# Reading an antibody interface, one mutation at a time

Target, Ribbon-helix-helix domain-containing protein (possibly one domain of it): MCEIYSGAEVELFALKSKSVRIDGVVTSVRLEAVFWKVIEDIASESDISVAEFLTRIYNEVIEKRGEVGNFTSLLRVACTTYLNGGQRISLS

Starting binder, an antibody VH and VL: VH: DVQLQESGPSLVKPSQTLSLTCSVTGDDILLKFWSWIRKFPGNRLEYMGYVLLVSIAKYNPSLKSRISITRDTSKNQYYLDLNSVTTEDTATYYCANDQLDYWGQGTLVTVSA VL: DIVLTQSPATLSVTPGNSVSLSCRASQSVSSNLHWYQQKSHESPRLLIKYASTLESGIPSRFSGSGSGTDFTLSINSVETEDFGMYFCQQSKTRLYTFGGGTKLEIK

Predicted structure:
């Protein structure tokens, strides 16, 4: 019981890096495992790959703002927004 | 405050495509889901679908082959296209945010010859 | 597809009296059930979110209860501005669904 719960908690914090090719440039994205899981859920719900999701959001930010800035921070906000607008977060 | 405004034709002929625009002010559409809803005569509401980040969309299965929801983040607008309309598509069309706490004023679209 | 059944279809009430509106879901939505008011020629207005949380700016005479499949919107001491349509909406799934509505009208 405790090891399973503690193992799940540690696994959620684990930093994972993934490389994404955007317009011919390979970009490394480093996020906590819990956010990768959320990104996987977003991509799966939308019937696209994680790589396709990351590429599309990167390009849309460029089109909107002219630059990306802190991409991992933007991705965490996107994950939080997704969870807040859906049924995966319960506070009661 | 977030404001949404629908725009587009009020009259569409059968078999044509109904195209509407939702203009959003007071919020950035980039990172949120954005919805289309319609209300039929007789006060029945139907959730038509949403557009997710980067123009990824999900649709009510009853509309799946006829509906497209897209967005243009540089204009802060998102769009509804409903193909092959019939008189049964006569309704008031609303755009709304992801949690449905902000709604546009609605636009009545009549499908008639 | 989660079907929401509202009852009654029409509810006639004298102002000052209290009423309860029912929404039943075809499967559990947990607390992911929300209530809206729509008056003639207006857009829907969120009243209650997550079964029982009153939206900011909504009068305290409105309250919500229930969980799972059975939900109730209560209006204590109905006022003349409360007449109109009331809808429930589930957010258990991302493709939301609405109930058929209850019309609240003056008796």
């Amino acid at each position: 019981m405790c090891e399973i719960y503690s193992g799940a908690e540690v696994e959620l914090f684990a930093l994972k890096s993934k490389s994404v090719r955007i317009d011919g440039v390979v970009t490394s994205v480093r996020l906590e495992a819990v956010f990768w899981k959320v990104i996987e859920d977003i991509a799966s719900e939308s019937d696209i790959s994680v790589a396709e999701f990351l590429t599309r959001i990167y390009n849309e930010v460029i089109e909107k703002r002219g630059e990306v800035g802190n991409f991992t921070s933007l991705l965490r906000v996107a994950c939080t927004t997704y969870l807040n607008g859906g049924q995966r977060i319960s506070l009661s | 405050d977030v404001q949404l405004q629908e725009s587009g034709p009020s009259l569409v002929k059968p078999s044509q495509t109904l195209s509407l625009t939702c203009s959003v002010t007071g919020d950035d559409i980039l990172l949120k889901f954005w919805s289309w809803i319609r209300k039929f005569p007789g006060n029945r509401l139907e959730y038509m679908g949403y557009v997710l980040l980067v123009s990824i969309a999900k649709y009510n299965p009853s509309l799946k082959s006829r509906i497209s929801i897209t967005r243009d983040t540089s204009k802060n607008q998102y769009y509804l296209d409903l193909n092959s309309v019939t008189t049964e598509d006569t309704a008031t069309y609303y755009c709304a945010n992801d949690q449905l706490d902000y709604w546009g004023q609605g636009t009545l679209v009549t499908v008639s010859a | 597809d989660i079907v929401l059944t509202q009852s009654p279809a029409t509810l006639s009430v004298t102002p000052g009296n209290s009423v309860s509106l029912s929404c039943r879901a075809s499967q559990s939505v947990s607390s992911n059930l929300h209530w809206y008011q729509q008056k003639s020629h207006e857009s829907p207005r969120l009243l209650i979110k997550y079964a029982s949380t009153l939206e900011s700016g909504i009068p305290s005479r409105f309250s919500g209860s229930g969980s799972g499949t059975d939900f109730t919107l209560s209006i204590n001491s109905v006022e003349t501005e409360d007449f109109g349509m009331y809808f429930c909406q589930q957010s258990k799934t991302r493709l939301y669904t609405f109930g058929g509505g209850t019309k609240l009208e003056i008796k």

Residues are numbered sequentially along each chain. Every structure and every effect below is computed, not measured: each verdict rests on how a structure prediction model rates the interface.

The target's site is built mostly from helices. Its greasy part includes F53, I57, V61, L74, V77, A78 and Y82. Around that lie charged residues, with E45, E60 and E63 acidic and R56, K64 and R65 basic, and a loop running from G85 to R88.

VH does most of the touching in the starting model. L30, L31, F33, L53 and V54 cover greasy target residues, while D28 pairs with the target's R65 and R71 with its E60. From VL, only R94 makes contact, reaching the target's E45 and Y82.

## VH L53P

Step 1: would L53P hurt how this binder sticks to the target? Yes, it's predicted to hurt, so the parent sequence stays as it is. L53 sits in CDR-H2 and packs on the target's F53 and A78. With proline there, the model no longer places the residue reliably. Proline is rigid and smaller than leucine, which probably costs the loop its fit.

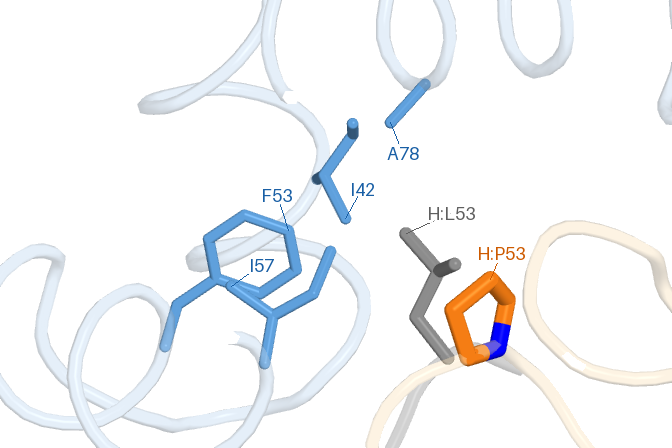
VH L53P beside the target's I42, F53, I57 and A78, with the old side chain gray, the new one orange and the target blue. The close-ups each come from a single predicted structure, whose polar contacts are dashed; the discussion ignores those that don't recur across predictions.

## VH L52N

Step 2: is L52N, also in CDR-H2, harmful or helpful? Helpful, apparently, and by a large predicted margin, so it joins the parent sequence. L52 only grazes the target's I42 and S46, whereas N52 hydrogen-bonds to S46. A polar side chain likely suits this polar neighbor better than a greasy one. Nearby, V54 gains a backbone hydrogen bond to the target's R56, though VL R94 loses one to Y82.

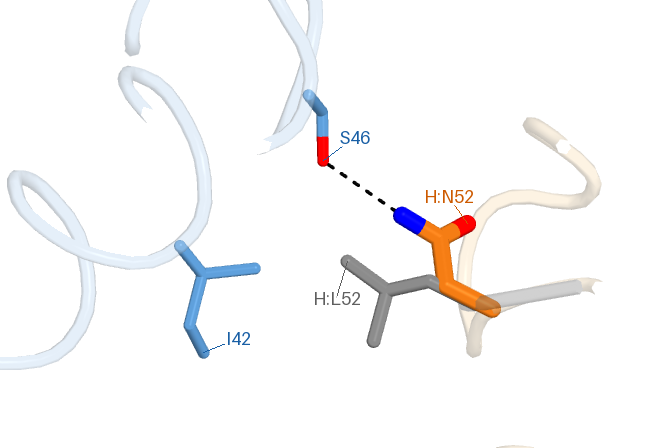
VH L52N beside the target's I42 and S46.

## VH L30P and S55G, VL N32K and Y50L

Step 3: is the variant with these four mutations worse at binding the target than the parent sequence? Yes, it is predicted to be worse, and the parent is kept. In CDR-H1, L30 packs on the target's E60, V61 and K64; P30 only brushes E60. In CDR-H2, S55 loses its hydrogen bond to E60 on becoming glycine. The two VL positions touch nothing before or after. Less side chain at the VH positions probably means less grip, but the blame can't be divided.

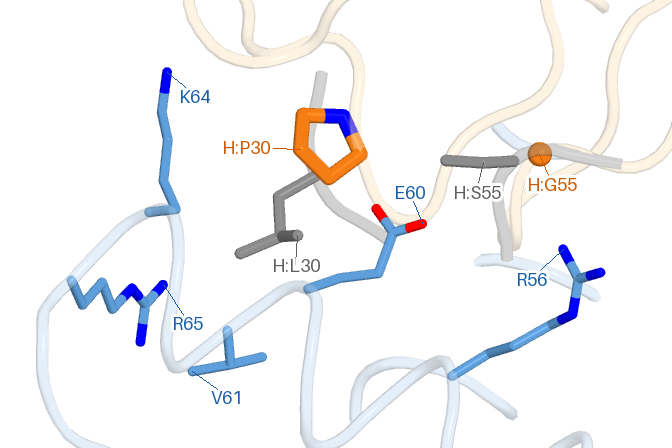
VH L30P and S55G beside the target's R56, E60, V61, K64 and R65.

## VH D28N, L53P, S55N and D98Y

Step 4: is this foursome tolerated without loss of affinity? No, affinity is predicted to drop far below the parent's, and the parent stays. Before the change, D28 forms salt bridges with the target's K64 and R65, L53 packs on F53 and I57, S55 hydrogen-bonds to E60, and D98 in CDR-H3 packs on G85. Afterwards none of the four has a trustworthy placement. L53P is a plausible contributor, having looked harmful alone in step 1, but the other three can't be separated.

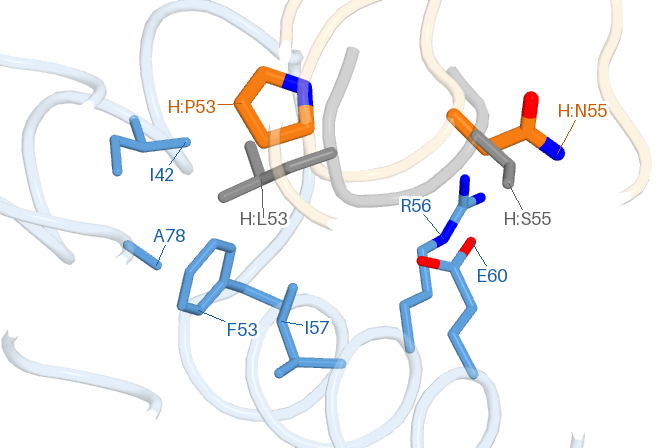
VH L53P and S55N beside the target's I42, F53, R56, I57, E60 and A78.

## VH L30W and Q99Y, VL Y50E and R94F

Step 5: is this combination something I'd regret ordering, binding-wise? Not really; predicted binding is about unchanged, and the parent carries on. W30 hydrogen-bonds to the target's E60 and packs on V61, K64, R65 and L74. In CDR-H3, Y99 spreads over G85, G86 and Q87. Against that, VL F94 loses R94's packing on Y82, and VH D28 loses its salt bridge with R65. VL position 50 makes no contact either way. Gains and losses may simply offset each other.

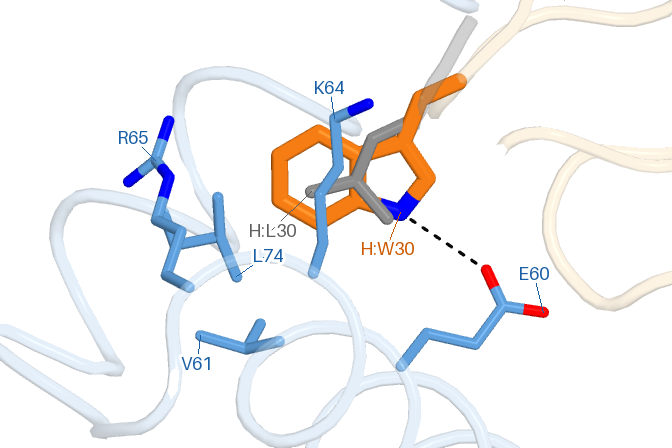
VH L30W beside the target's E60, V61, K64, R65 and L74.

## VH L31F, L53M and D98T

Step 6: could you describe how this triple variant fares against the target compared with the parent sequence? It is predicted to fare about equally, so the parent is unchanged. Yet the contacts grow. L31 packs only on the target's L74, while F31 also reaches I57, V61 and A78. M53 adds I42, A78 and Y82 to L53's F53 and I57. T98 swaps packing on G85 for packing on G86 and Q87. The contacts don't explain why this brings no gain.

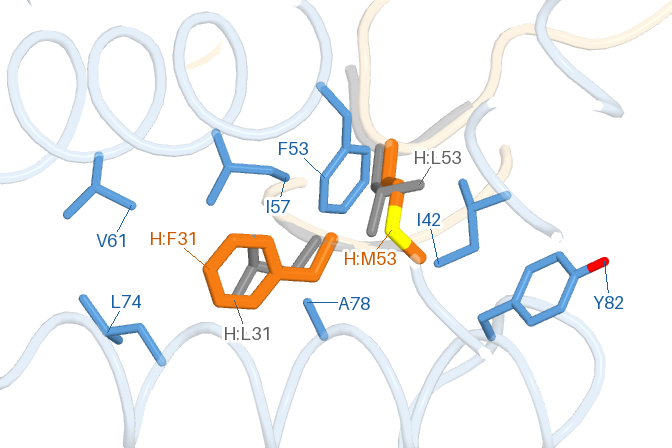
VH L31F and L53M beside the target's I42, F53, I57, V61, L74, A78 and Y82.

## VH L31F, L53M, S55N and D98T

Step 7: would these four mutations hurt how the binder sticks to the target? No, they should help, according to the prediction, and all four enter the parent sequence. F31 now packs across the target's I57, V61, L74, V77, A78 and T81, and T98 hydrogen-bonds to the backbone of G85. Only S55N separates this set from step 6, so asparagine seems to help in this company. Its contacts don't show how: N55 merely skims R56 and E60, and S55's hydrogen bond to E60 is gone.

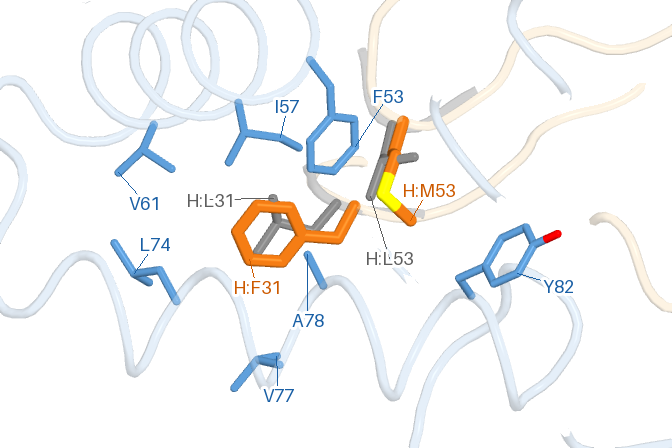
VH L31F and L53M beside the target's F53, I57, V61, L74, V77, A78 and Y82.

## VH F31S, Y50E, N55L and T98S

Step 8: is this set harmful or helpful? Harmful, apparently, with a large predicted loss; the parent stays. F31 covers six target residues, most of them greasy, and T98 packs on the target's G86 and Q87. Y50 and N55 have only light contacts. None of the replacements is placed with confidence. Serine is too small and polar to replace phenylalanine's greasy cover, a likely part of the problem, though four changes arrive together.

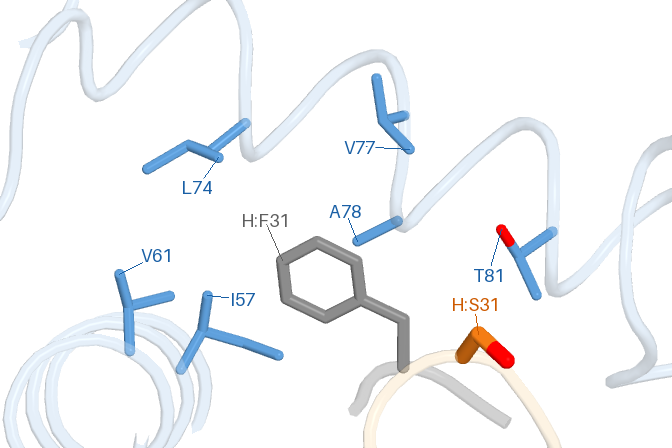
VH F31S, laid onto the earlier design's pose, beside the target's I57, V61, L74, V77, A78 and T81.

## VL K92R

Step 9: is the K92R variant worse at binding the target than the parent sequence? No, it is predicted to be equivalent, and the parent is kept. Position 92 lies in CDR-L3 but has no steady contact with the target, as lysine or as arginine. Both are positively charged, so little changes where little is happening.

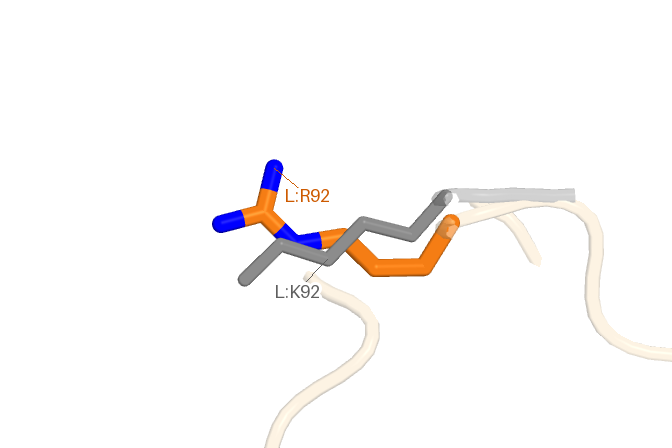
VL K92R, with no target residue close enough to be drawn.

## VH K32Q, N52Q, I56N and Q99N

Step 10: is this polar set tolerated without loss of affinity? Yes, tolerated, with predicted affinity about unchanged; the parent remains. Q32 hydrogen-bonds to the backbone of the target's R88, near where K32 packs. Q52 hydrogen-bonds to E45 where N52 uses S46. N56 trades packing on R56 for a hydrogen bond to S46, and N99 keeps packing on Q87 without the hydrogen bond. Polar side chains probably suit this polar rim in more than one form.

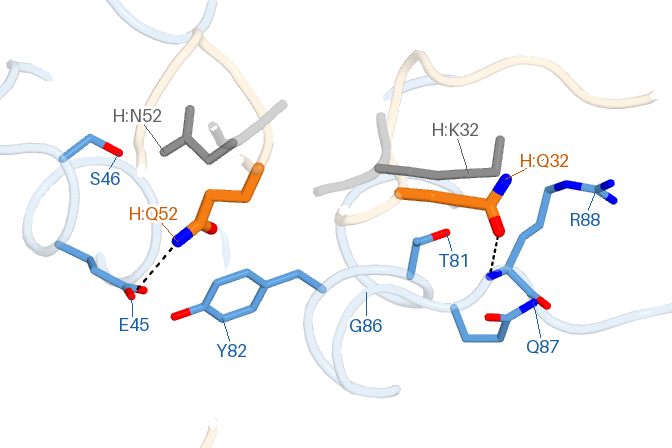
VH K32Q and N52Q beside the target's E45, S46, T81, Y82, G86, Q87 and R88.

## VL Y50T

Step 11: is Y50T something I'd regret ordering, binding-wise? Not really; binding is predicted to be about unchanged, and the parent stays. This CDR-L2 residue has no steady contact with the target before or after, which fits the flat result.

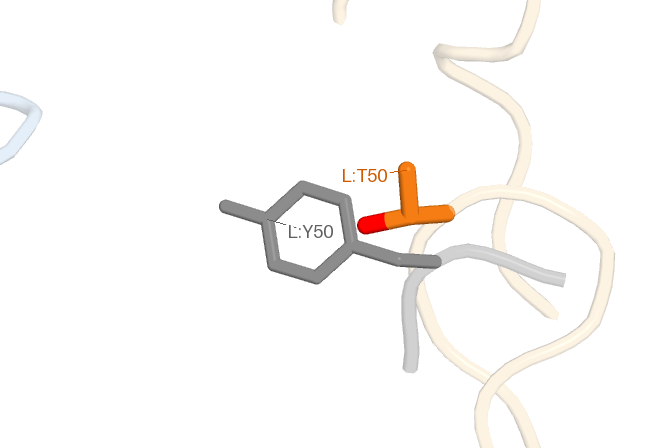
VL Y50T, with no target residue close enough to be drawn.

## VH D27Y, L30R and V54R

Step 12:, how does this triple variant fare against the target compared with the parent sequence? It is predicted to fare far worse, so the parent is kept. D27 packs on the target's R88, L30 on E60 and V61, and V54 on F53, R56 and I57. All three replacements lack a reliable placement. Two new arginines near the target's basic R56, K64 and R65 probably invite repulsion, though no single mutation can be blamed.

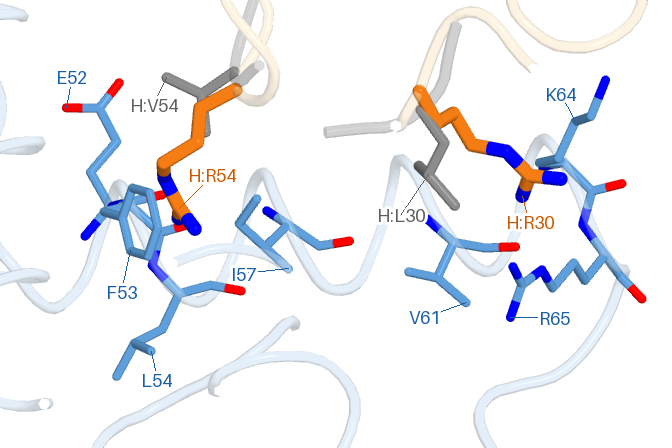
VH V54R and L30R, laid onto the earlier design's pose, beside the target's E52, F53, L54, I57, V61, K64 and R65.

## VH D27V, L30S and Q99G

Step 13: would these three mutations hurt how the binder sticks to the target? Yes, they're predicted to hurt, and the parent stays. V27 loses D27's contact with the target's R88. S30 gains a hydrogen bond to E60 but gives up packing on V61. G99 only grazes the loop where Q99 hydrogen-bonds to Q87. Smaller side chains probably leave too little contact, with the shares unknown.

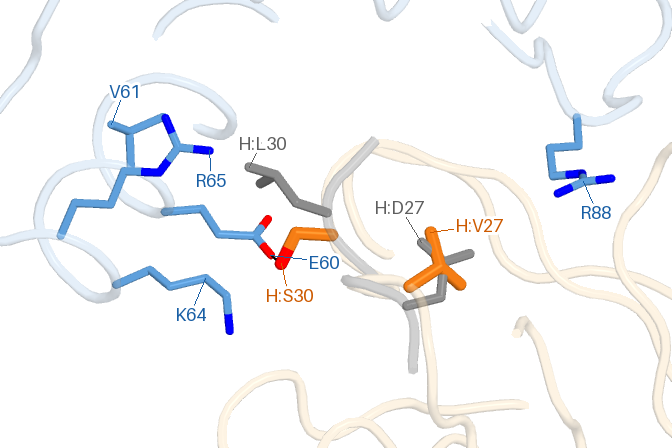
VH L30S and D27V beside the target's E60, V61, K64, R65 and R88.

## VH K32R, N55S and T98D

Step 14: is this trio harmful or helpful? Harmful, apparently, by the prediction; the parent is untouched. R32 actually gains, hydrogen-bonding to the backbone of the target's G86 and Q87, and S55 regains its hydrogen bond to E60. But D98 barely meets G85, where T98 also packs on G86 and Q87, and F33 loses its contacts with G86. The weakened loop contacts may outweigh the new bonds, but the trio can't be untangled.

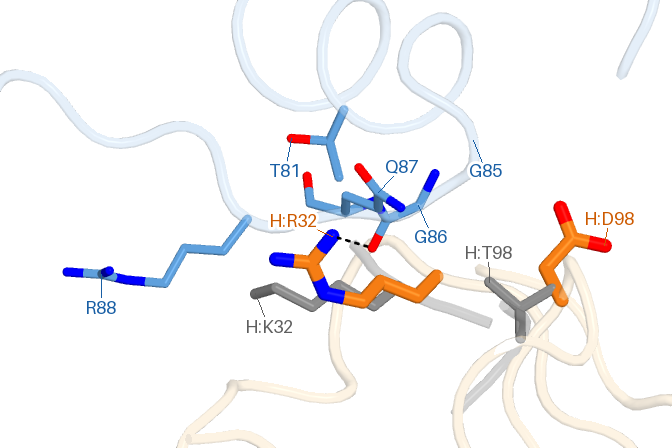
VH K32R and T98D beside the target's T81, G85, G86, Q87 and R88.

## VH Y50R

Step 15: is the Y50R variant worse at binding the target than the parent sequence? Yes, it is predicted to be worse, and the parent stays. Y50 barely meets the target's E45, while R50 forms a salt bridge with it. Elsewhere, D27 loses R88, D28 loses its packing on K64, and K32 loses Q87. One new charge pair probably doesn't repay those losses.

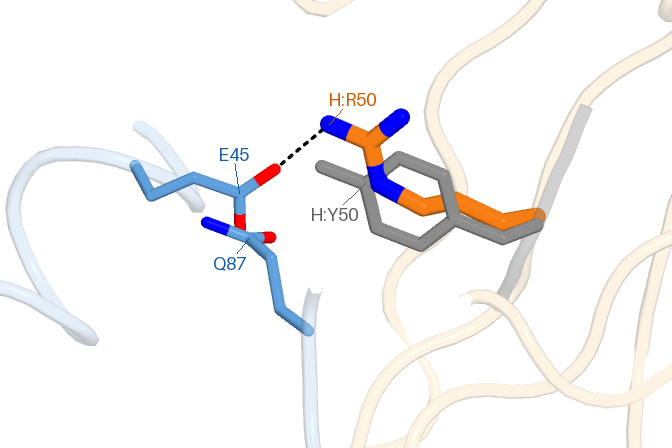
VH Y50R beside the target's E45 and Q87.

## VH Q99S, VL Y50T and Y96H

Step 16: is this trio tolerated without loss of affinity? Yes, and predicted affinity even improves, so all three join the parent sequence. S99 keeps the hydrogen bond to the target's Q87 but drops Q99's packing. Neither VL position has steady contact with the target. Y50T looked neutral alone in step 11, and the contacts don't reveal where the gain comes from.

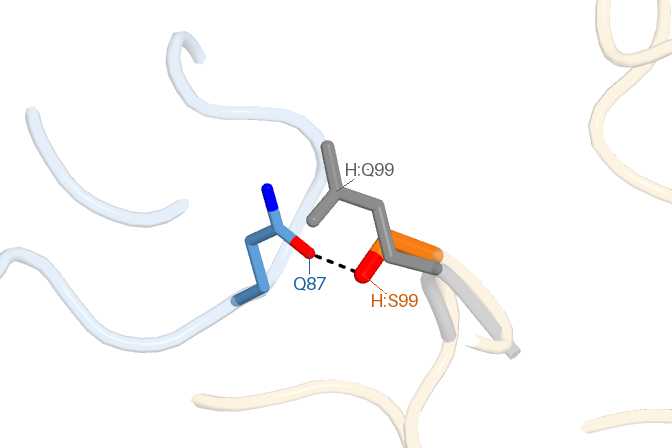
VH Q99S beside the target's Q87.

## The design that results

This last parent sequence is the best overall, predicted to bind far better than the start: VH: DVQLQESGPSLVKPSQTLSLTCSVTGDDILFKFWSWIRKFPGNRLEYMGYVNMVNIAKYNPSLKSRISITRDTSKNQYYLDLNSVTTEDTATYYCANTSLDYWGQGTLVTVSA VL: DIVLTQSPATLSVTPGNSVSLSCRASQSVSSNLHWYQQKSHESPRLLIKTASTLESGIPSRFSGSGSGTDFTLSINSVETEDFGMYFCQQSKTRLHTFGGGTKLEIK

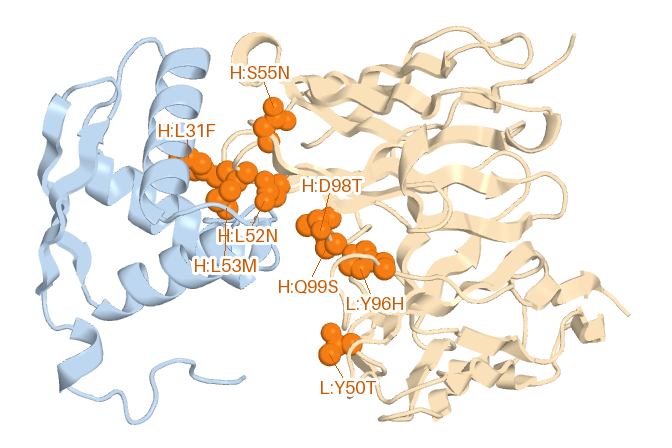
The whole final complex, with the target pale blue, the binder pale orange and the side chains that differ from the start as orange spheres.

## What this target wants from a binder

The predictions favor a VH-led interface with a greasy center. Position 31 appears to want a large aromatic such as phenylalanine over the target's I57, V61, L74 and A78. Position 53 favors a flexible greasy side chain, leucine or methionine, and proline is best avoided. Valine at 54 and leucine at 30 fit their surroundings. Tryptophan at 30 is tolerated in a mixed set, while sets placing proline, serine or arginine there all lose.

Around that center, polarity pays. Asparagine at 52, facing the target's S46, is the clearest single gain, and glutamine is tolerated in company. Asparagine at 55 seems to help beside F31, M53 and T98, for reasons the contacts leave open. Tyrosine at 50 is worth keeping, since even an arginine that pairs with E45 loses.

Charge should answer charge: D28 faces the target's K64 and R65, and R71 faces E60. Extra arginines near the basic patch look risky. Against the target's G85 to R88 loop, threonine at 98 and a small polar residue at 99 suit the best design, though both arrived in groups. In VL, R94 supplies a salt bridge to E45, while positions 50 and 92 leave room for change.